Researcher: The target is an antitoxin Xre/MbcA/ParS-like toxin-binding domain-containing protein from Gordonia, possibly just one domain of it: MEGNSFQQAVTASPATMTFTIVDVLSIDTAAAAVGVSDPRTLRNWATGNQNLRQRALVRLTVVFQIVQELQSVLSDLQVRQWFTTINPTLNYRSVLRVLDEDPIEMTAPQLLRYATEFAAQVQAGTAAVRAGDQTIGR

The starting design is a 75-residue minibinder: MSEEEKEEERKEFGEVLVDIYEKIGEEYIERAYKRQKKQHEAYKEEYEKTGSENTLNFVKYLEATIEEFEKKRKQ

Co-folded model of the target and the binder:
Amino acid sequence: MEGNSFQQAVTASPATMTFTIVDVLSIDTAAAAVGVSDPRTLRNWATGNQNLRQRALVRLTVVFQIVQELQSVLSDLQVRQWFTTINPTLNYRSVLRVLDEDPIEMTAPQLLRYATEFAAQVQAGTAAVRAGDQTIGR
Amino acid sequence: MSEEEKEEERKEFGEVLVDIYEKIGEEYIERAYKRQKKQHEAYKEEYEKTGSENTLNFVKYLEATIEEFEKKRKQ
Repeated sequence: MEGNSFQQAVTASPATMTFTIVDVLSIDTAAAAVGVSDPRTLRNWATGNQNLRQRALVRLTVVFQIVQELQSVLSDLQVRQWFTTINPTLNYRSVLRVLDEDPIEMTAPQLLRYATEFAAQVQAGTAAVRAGDQTIGR
Repeated sequence: MSEEEKEEERKEFGEVLVDIYEKIGEEYIERAYKRQKKQHEAYKEEYEKTGSENTLNFVKYLEATIEEFEKKRKQ
């Protein structure tokens, strides 16, 4: 089963995870999300030449999972906005602020739930729009 | 870092990650477990083709996570 879907879907090494979040979020947002002050560190991770320590790998994995959940229903720009926009559900903090201020072990379940529920709501809204044919126009 | 220390890091990674997923809920645990199993299969094949030490290290992280999933399901 060398089909395109299996290999393409599961090549998410640490390097691939880093490449994906940088591609979707841009380098500066990705760096903030994973807690890296110097964007060059992300370029090094993306090369595959660096073995990440456990704590960095946990955070990278969580951020990647959030991006993956949202990408199923959002454009790259919308995913980036999801991370950067002040969110009433998070007590008027952005997701980036939550990741920066709170320990990842405490916040990861909440953020992954929010991403999963948000994606489900977008999917339900998309199905309703197709059925009701709300105008997409400006 | 010694091989024993690397093994400890991988065990801790698996424990932390599975704990995170358990706090989300059962549907998410099942999706995450299946995804991890598919990743593991794919990355073992990639290691067999390339011999990359970084790929092998990631395979071992995936194995530690899968072991933790399966241990918790038996409890």

Where does it sit?

Modeller: Binder helix 1 lies across a largely nonpolar patch formed by target L57, V58, T61, A108, P109 and L112. Helices 2 and 3 meet target T11 to P14, and helix 3 also reaches the loop around N51. All structures and binding effects here are computed and would need experimental confirmation.

Researcher: Binder I20, in helix 1, rests against target A108 and P109. How would I20→V change engagement?

Modeller: It is predicted to weaken sharply, with no reliable bound structure. Valine is one carbon shorter and may leave a gap against these small residues.

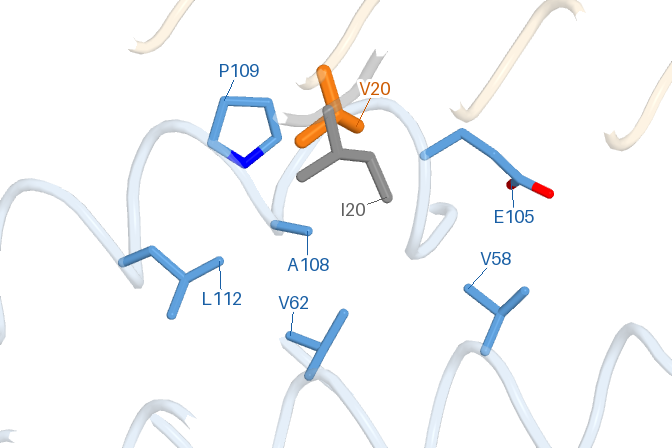
I20→V overlaid on the parent's pose near target A108 and P109, with the old side chain gray, the new one orange and target residues blue. Throughout, dashed lines are the polar contacts of just the one model drawn; the text counts only contacts that most of the models share.

Researcher: Binder Y28, in helix 2, only grazes target Q65, E69, L112 and T116. Good or bad for binding: Y28→F?

Modeller: Bad, by prediction, and the mutant's placement is uncertain. The lost hydroxyl may suit those mostly polar neighbours.

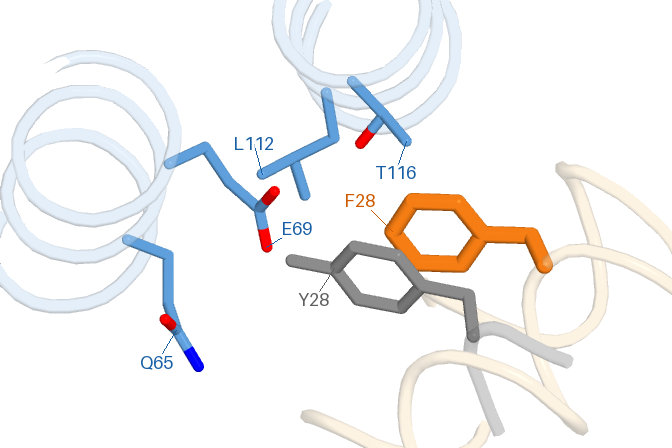
Y28→F beside target Q65, E69, L112 and T116.

Researcher: Binder F13, in helix 1, lies against target L57 and V58. Does F13→M improve binding?

Modeller: No, predicted binding is much worse, with no dependable pose. A flexible chain probably cannot replace the ring's broad, rigid face.

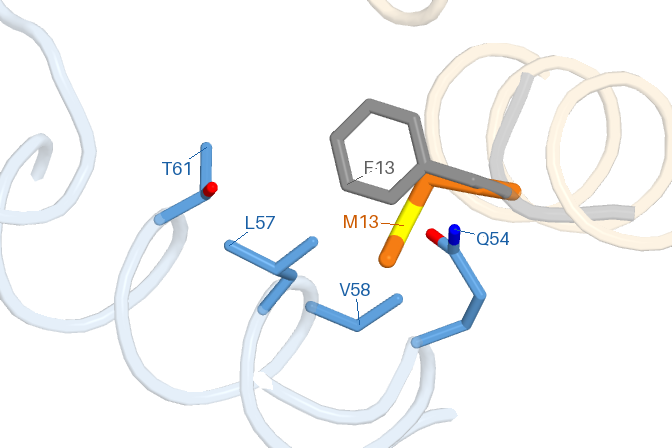
F13→M near target Q54, L57, V58 and T61.

Researcher: Binder R31, in helix 2, forms a salt bridge with target E69. Is the R31→Y mutant predicted to bind more strongly?

Modeller: No, it appears comparable, so the parent stays. Tyrosine hydrogen-bonds to E69, perhaps compensating for the charge pair, while binder F58 loses touch with target A12.

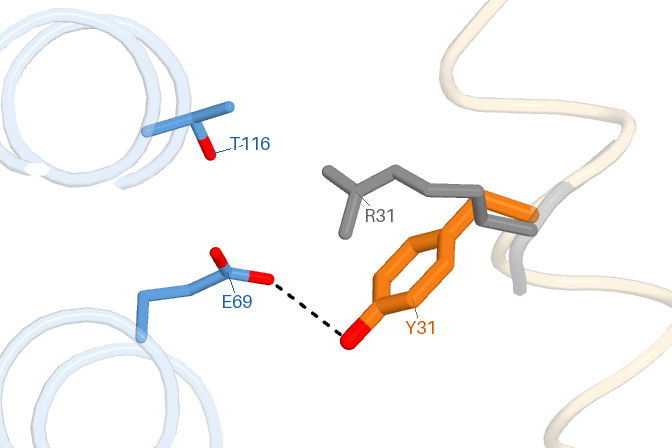
R31→Y near target E69 and T116.

Researcher: Binder Y43, in helix 2, packs against and hydrogen-bonds with target T11, A12 and S13. F58, in helix 3, covers target A12, S13, P14 and M17. How would Y43→Q with F58→Y change engagement?

Modeller: It is predicted to strengthen greatly, and this mutant becomes the parent. Q43 touches S13, while Y58 meets P14 and L57. Binder K38 now reaches target V10, Q39 hydrogen-bonds to the A12 backbone, and Y61 packs against Q54. The helices may settle better against the target, but neither swap can be credited alone.

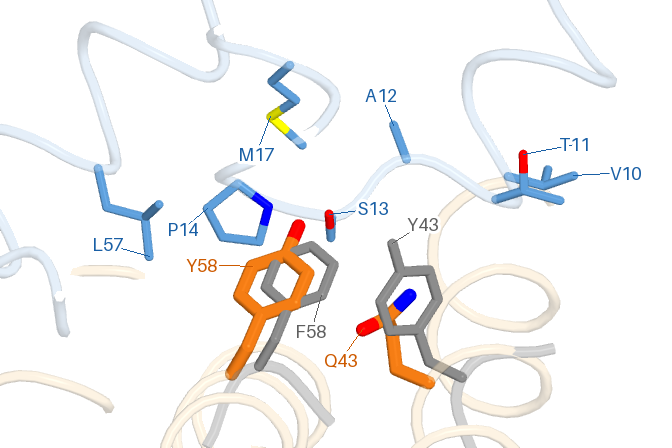
Y43→Q and F58→Y beside target V10 to P14, M17 and L57.

Researcher: In this parent, binder F13 touches target Q54, L57 and V58. Good or bad: F13→Y?

Modeller: Very bad, as modelled. Tyrosine keeps L57 and V58 and hydrogen-bonds to target T61, but stops packing against Q54. Fitting a hydroxyl into this nonpolar patch may cost more than the bond returns.

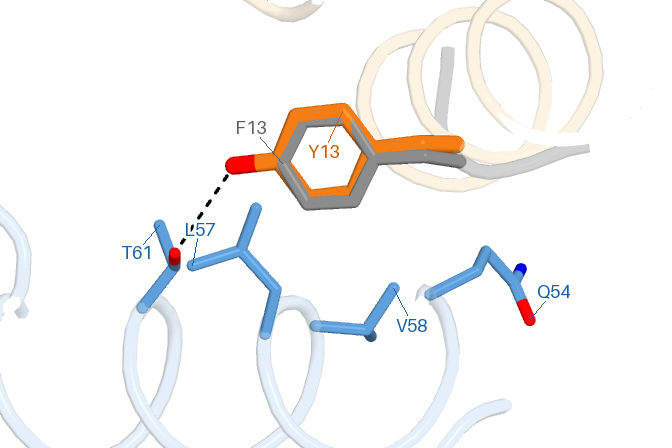
F13→Y near target Q54, L57, V58 and T61.

Researcher: Binder Y61, in helix 3, lies against target Q54 and L57 and hydrogen-bonds to the Q54 backbone. Does Y61→V improve binding?

Modeller: No, computed binding falls steeply and no convincing complex emerges. Valine presumably lacks the reach for that packing, and its side chain cannot hydrogen-bond.

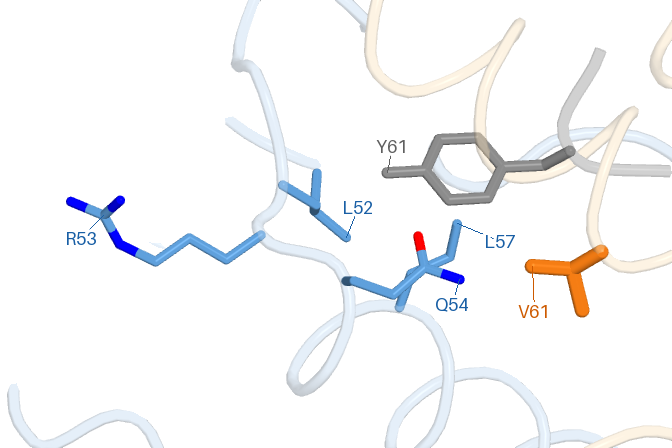
Y61→V near target L52, R53, Q54 and L57.

Researcher: Back at binder F13, against target Q54, L57 and V58, is F13→L predicted to bind more strongly?

Modeller: No, it appears far weaker, without a reliable pose. Leucine is nonpolar too, so size and flatness probably matter.

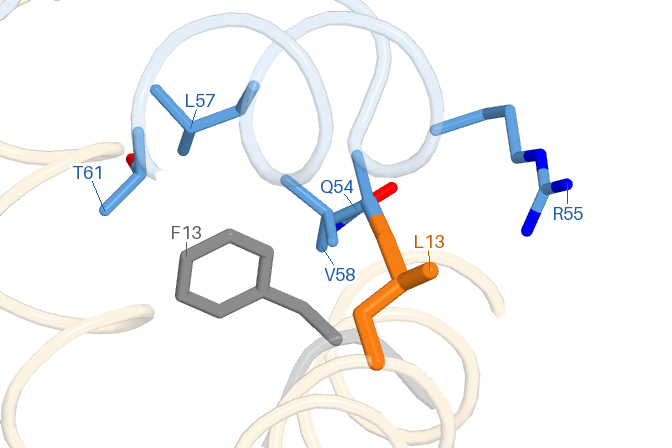
F13→L near target Q54, R55, L57, V58 and T61.

Researcher: Binder I20 contacts target A108 and P109, and binder Y58 contacts P14 and L57. How would I20→F with Y58→R change engagement?

Modeller: The prediction is much weaker engagement, with placement unresolved. A ring could crowd position 20, or arginine could bring charge into nonpolar packing; either might be responsible.

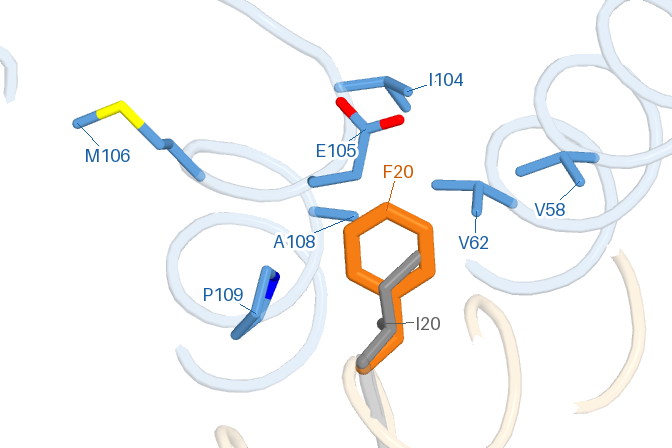
I20→F overlaid on the parent's pose near target V58, V62, A108 and P109.

Researcher: Binder Y28 skims target Q65, E69, L112 and T116, while Y61 holds Q54 and L57. Good or bad: Y28→W with Y61→W?

Modeller: Very bad in the prediction, which finds no trustworthy pose. Both swaps add bulk and remove a hydroxyl, and their effects cannot be separated.

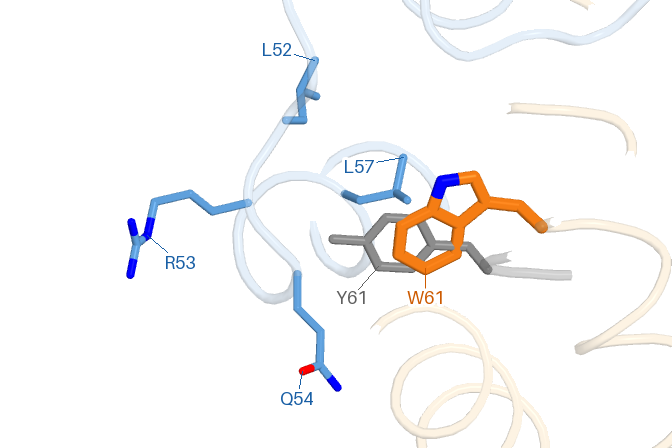
Y61→W near target L52, R53, Q54 and L57.

Researcher: Binder K38, in helix 2, touches target V10, and Y61 has its backbone bond to Q54 and packing on L57. Does K38→Y with Y61→F improve binding?

Modeller: No, it is predicted to be far worse, with no settled complex. Phenylalanine cannot make that bond, though the bulkier residue at 38 could also be responsible.

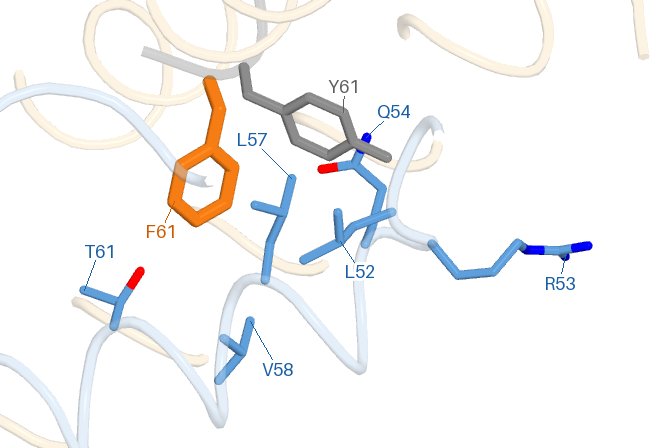
Y61→F near target L52 to Q54, L57, V58 and T61.

Researcher: Binder K6, in helix 1, has no lasting target contact. Is K6→L predicted to bind more strongly?

Modeller: Yes, it appears stronger and becomes the parent. L6 makes no lasting contact either, although binder N54 now touches target N49. The contacts don't really explain the gain; leucine might stabilize the helix.

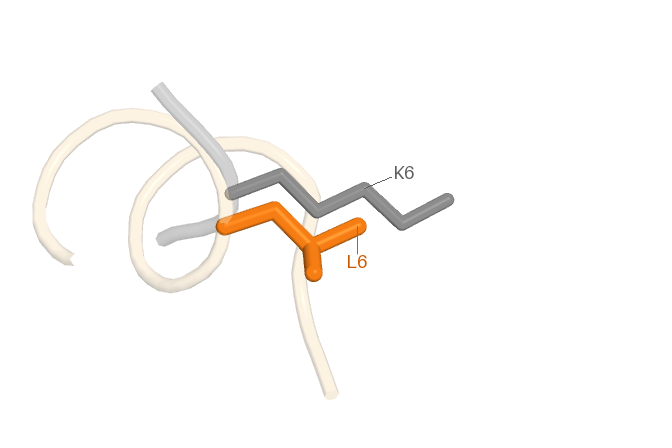
K6→L, with no target residue close enough to draw.

Researcher: Binder V16, in helix 1, meets target V58. Y61 now hydrogen-bonds to the backbones of target L52 and Q54, while packing on Q54 and L57. How would V16→L with Y61→F change engagement?

Modeller: Modelled engagement drops sharply, leaving the pose uncertain. Both mutants containing Y61→F fare badly, which suggests the hydroxyl matters, but that swap is never isolated and leucine may crowd V58.

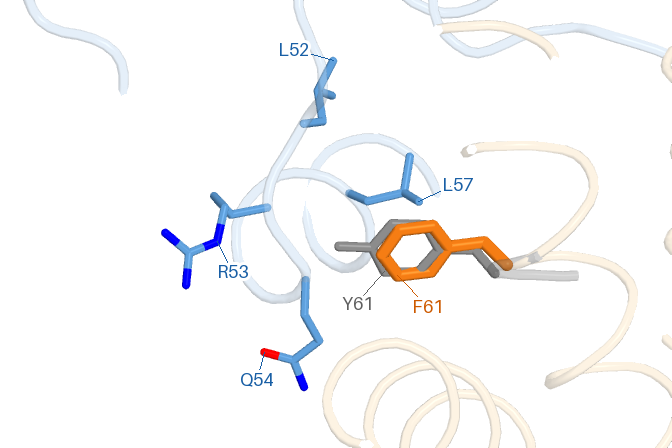
Y61→F near target L52, R53, Q54 and L57.

Researcher: Binder F13 still rests on target L57 and V58. Good or bad: F13→K?

Modeller: Very bad, computationally, with no credible placement. Lysine gives up the ring and probably brings an unpaired charge onto a nonpolar surface.

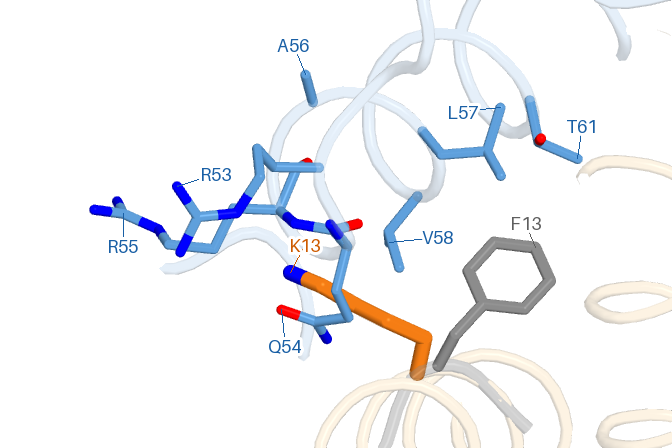
F13→K overlaid on the parent's pose near target Q54, L57, V58 and T61.

Researcher: Besides F13 on target L57 and V58, binder Q39 in helix 2 touches target T11 and hydrogen-bonds to the A12 backbone. Does F13→L with Q39→G improve binding?

Modeller: No, the prediction is much worse. L13 keeps L57 and V58, and the G39 backbone bonds to T11. However, binder E9 and Q43 lose their bonds to the target backbone, and I24 loses target R113. F13→L alone already fares badly, and glycine may also loosen the helix.

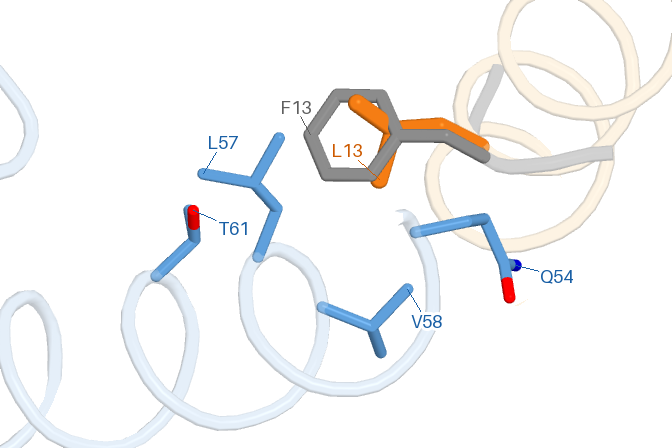
F13→L near target Q54, L57, V58 and T61.

Researcher: Binder R35, in helix 2, just brushes target V10 and Q65. Is R35→F predicted to bind more strongly?

Modeller: No, it appears comparable and is not kept. The ring packs against target A9 and V10, but binder Q43 loses its bond to the T11 backbone, so the effects may cancel.

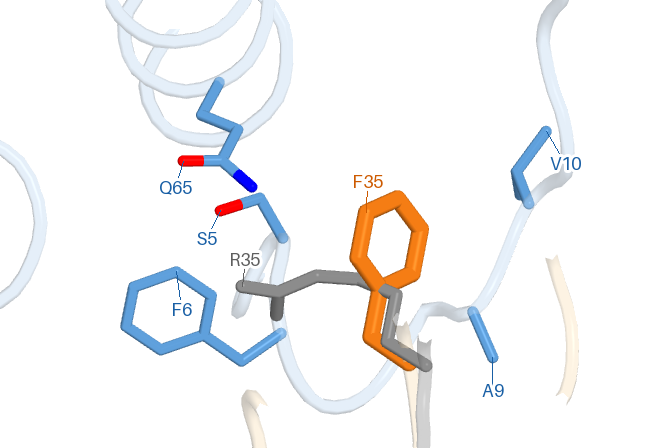
R35→F near target S5, F6, A9, V10 and Q65.

Researcher: Binder R31 has no steady contact in this parent, while Q43 bonds to the target T11 backbone and touches S13. How would R31→K with Q43→I change engagement?

Modeller: Predicted engagement is about unchanged, so the parent stays. K31 finds no steady partner, and I43 keeps only S13. Binder L17 and Y21 lose packing on target T61 and Q65, and Y61 loses its L52 bond. The contacts don't explain why this costs so little.

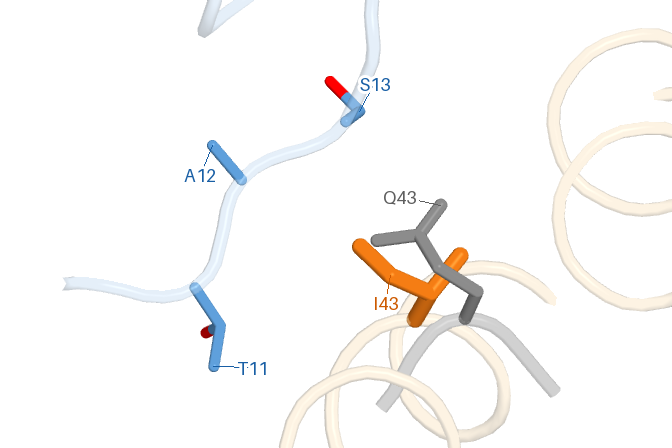
Q43→I beside target T11, A12 and S13.

Researcher: Binder Y28 now lightly touches target Q65 and L112. Good or bad in this parent: Y28→F?

Modeller: Bad again, by prediction, even though phenylalanine packs against L112. The hydroxyl seems useful, but no specific hydrogen bond accounts for it.

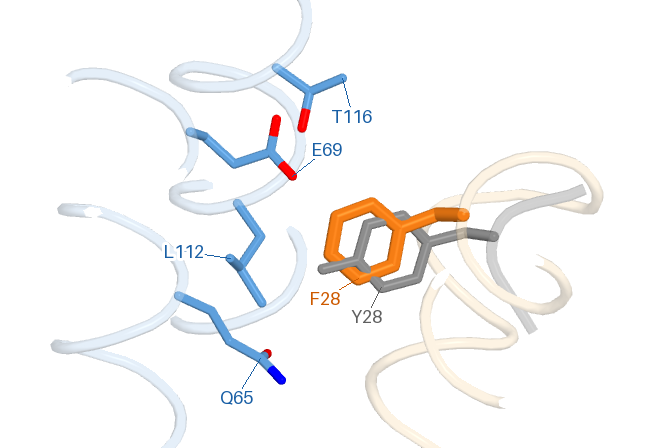
Y28→F near target Q65, E69, L112 and T116.

Researcher: Binder I24, in helix 1, contacts target P109, L112 and R113. Does I24→V improve binding?

Modeller: Yes, predicted binding improves, and the swap is kept. Valine retains those partners, binder Y21 and Y28 now pack against L112, and R35 hydrogen-bonds to target Q65. Y21 gives up Q65, and binder N54 leaves target N49. The smaller side chain may let its neighbours close around L112.

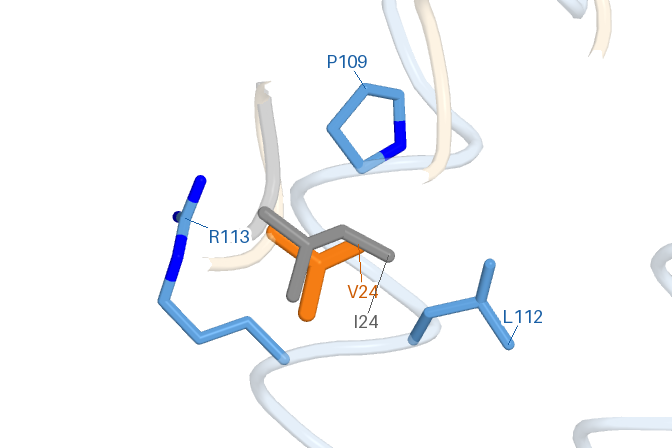
I24→V against target P109, L112 and R113.

Researcher: Which design comes out best overall?

Modeller: That mutant, carrying K6→L, I24→V, Y43→Q and F58→Y. Its modelled interface is confident, and it is predicted to bind far better than the starting design: MSEEELEEERKEFGEVLVDIYEKVGEEYIERAYKRQKKQHEAQKEEYEKTGSENTLNYVKYLEATIEEFEKKRKQ

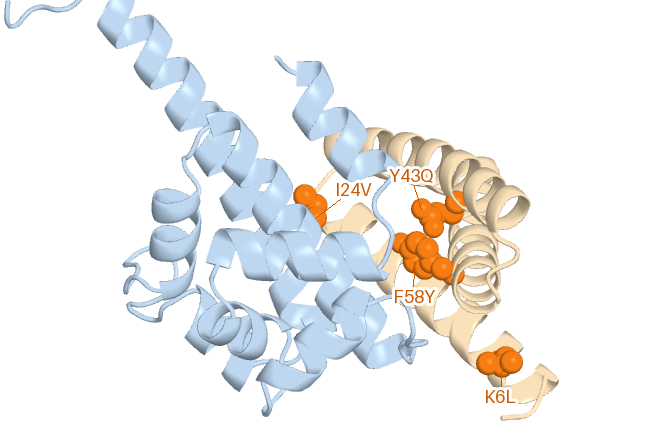
The final complex, with the target pale blue, the binder pale orange and side chains that differ from the start as orange spheres.

Researcher: What does this target want from a binder?

Modeller: The predictions favor closely fitted nonpolar side chains along helix 1: phenylalanine at 13 against target L57 and V58, isoleucine at 20 against A108 and P109, and the smaller valine at 24 against P109 and L112. They favor tyrosine at 61, beside target Q54 and L57, and at 28, near L112. Glutamine at 43 paired with tyrosine at 58 suits the region around target S13 and P14, and leucine at 6 helps without steady contact.

Polar contacts border this core, with binder E9 pairing with target R53, and binder N54 and N57 bonding to N51, though these positions are never varied. Positions 31 and 35 seem more tolerant. The predictions argue against replacing F13, even with tyrosine, shortening I20 or Y61, or removing the Y28 hydroxyl. A new hydrogen bond or packing contact does not by itself mean stronger predicted binding.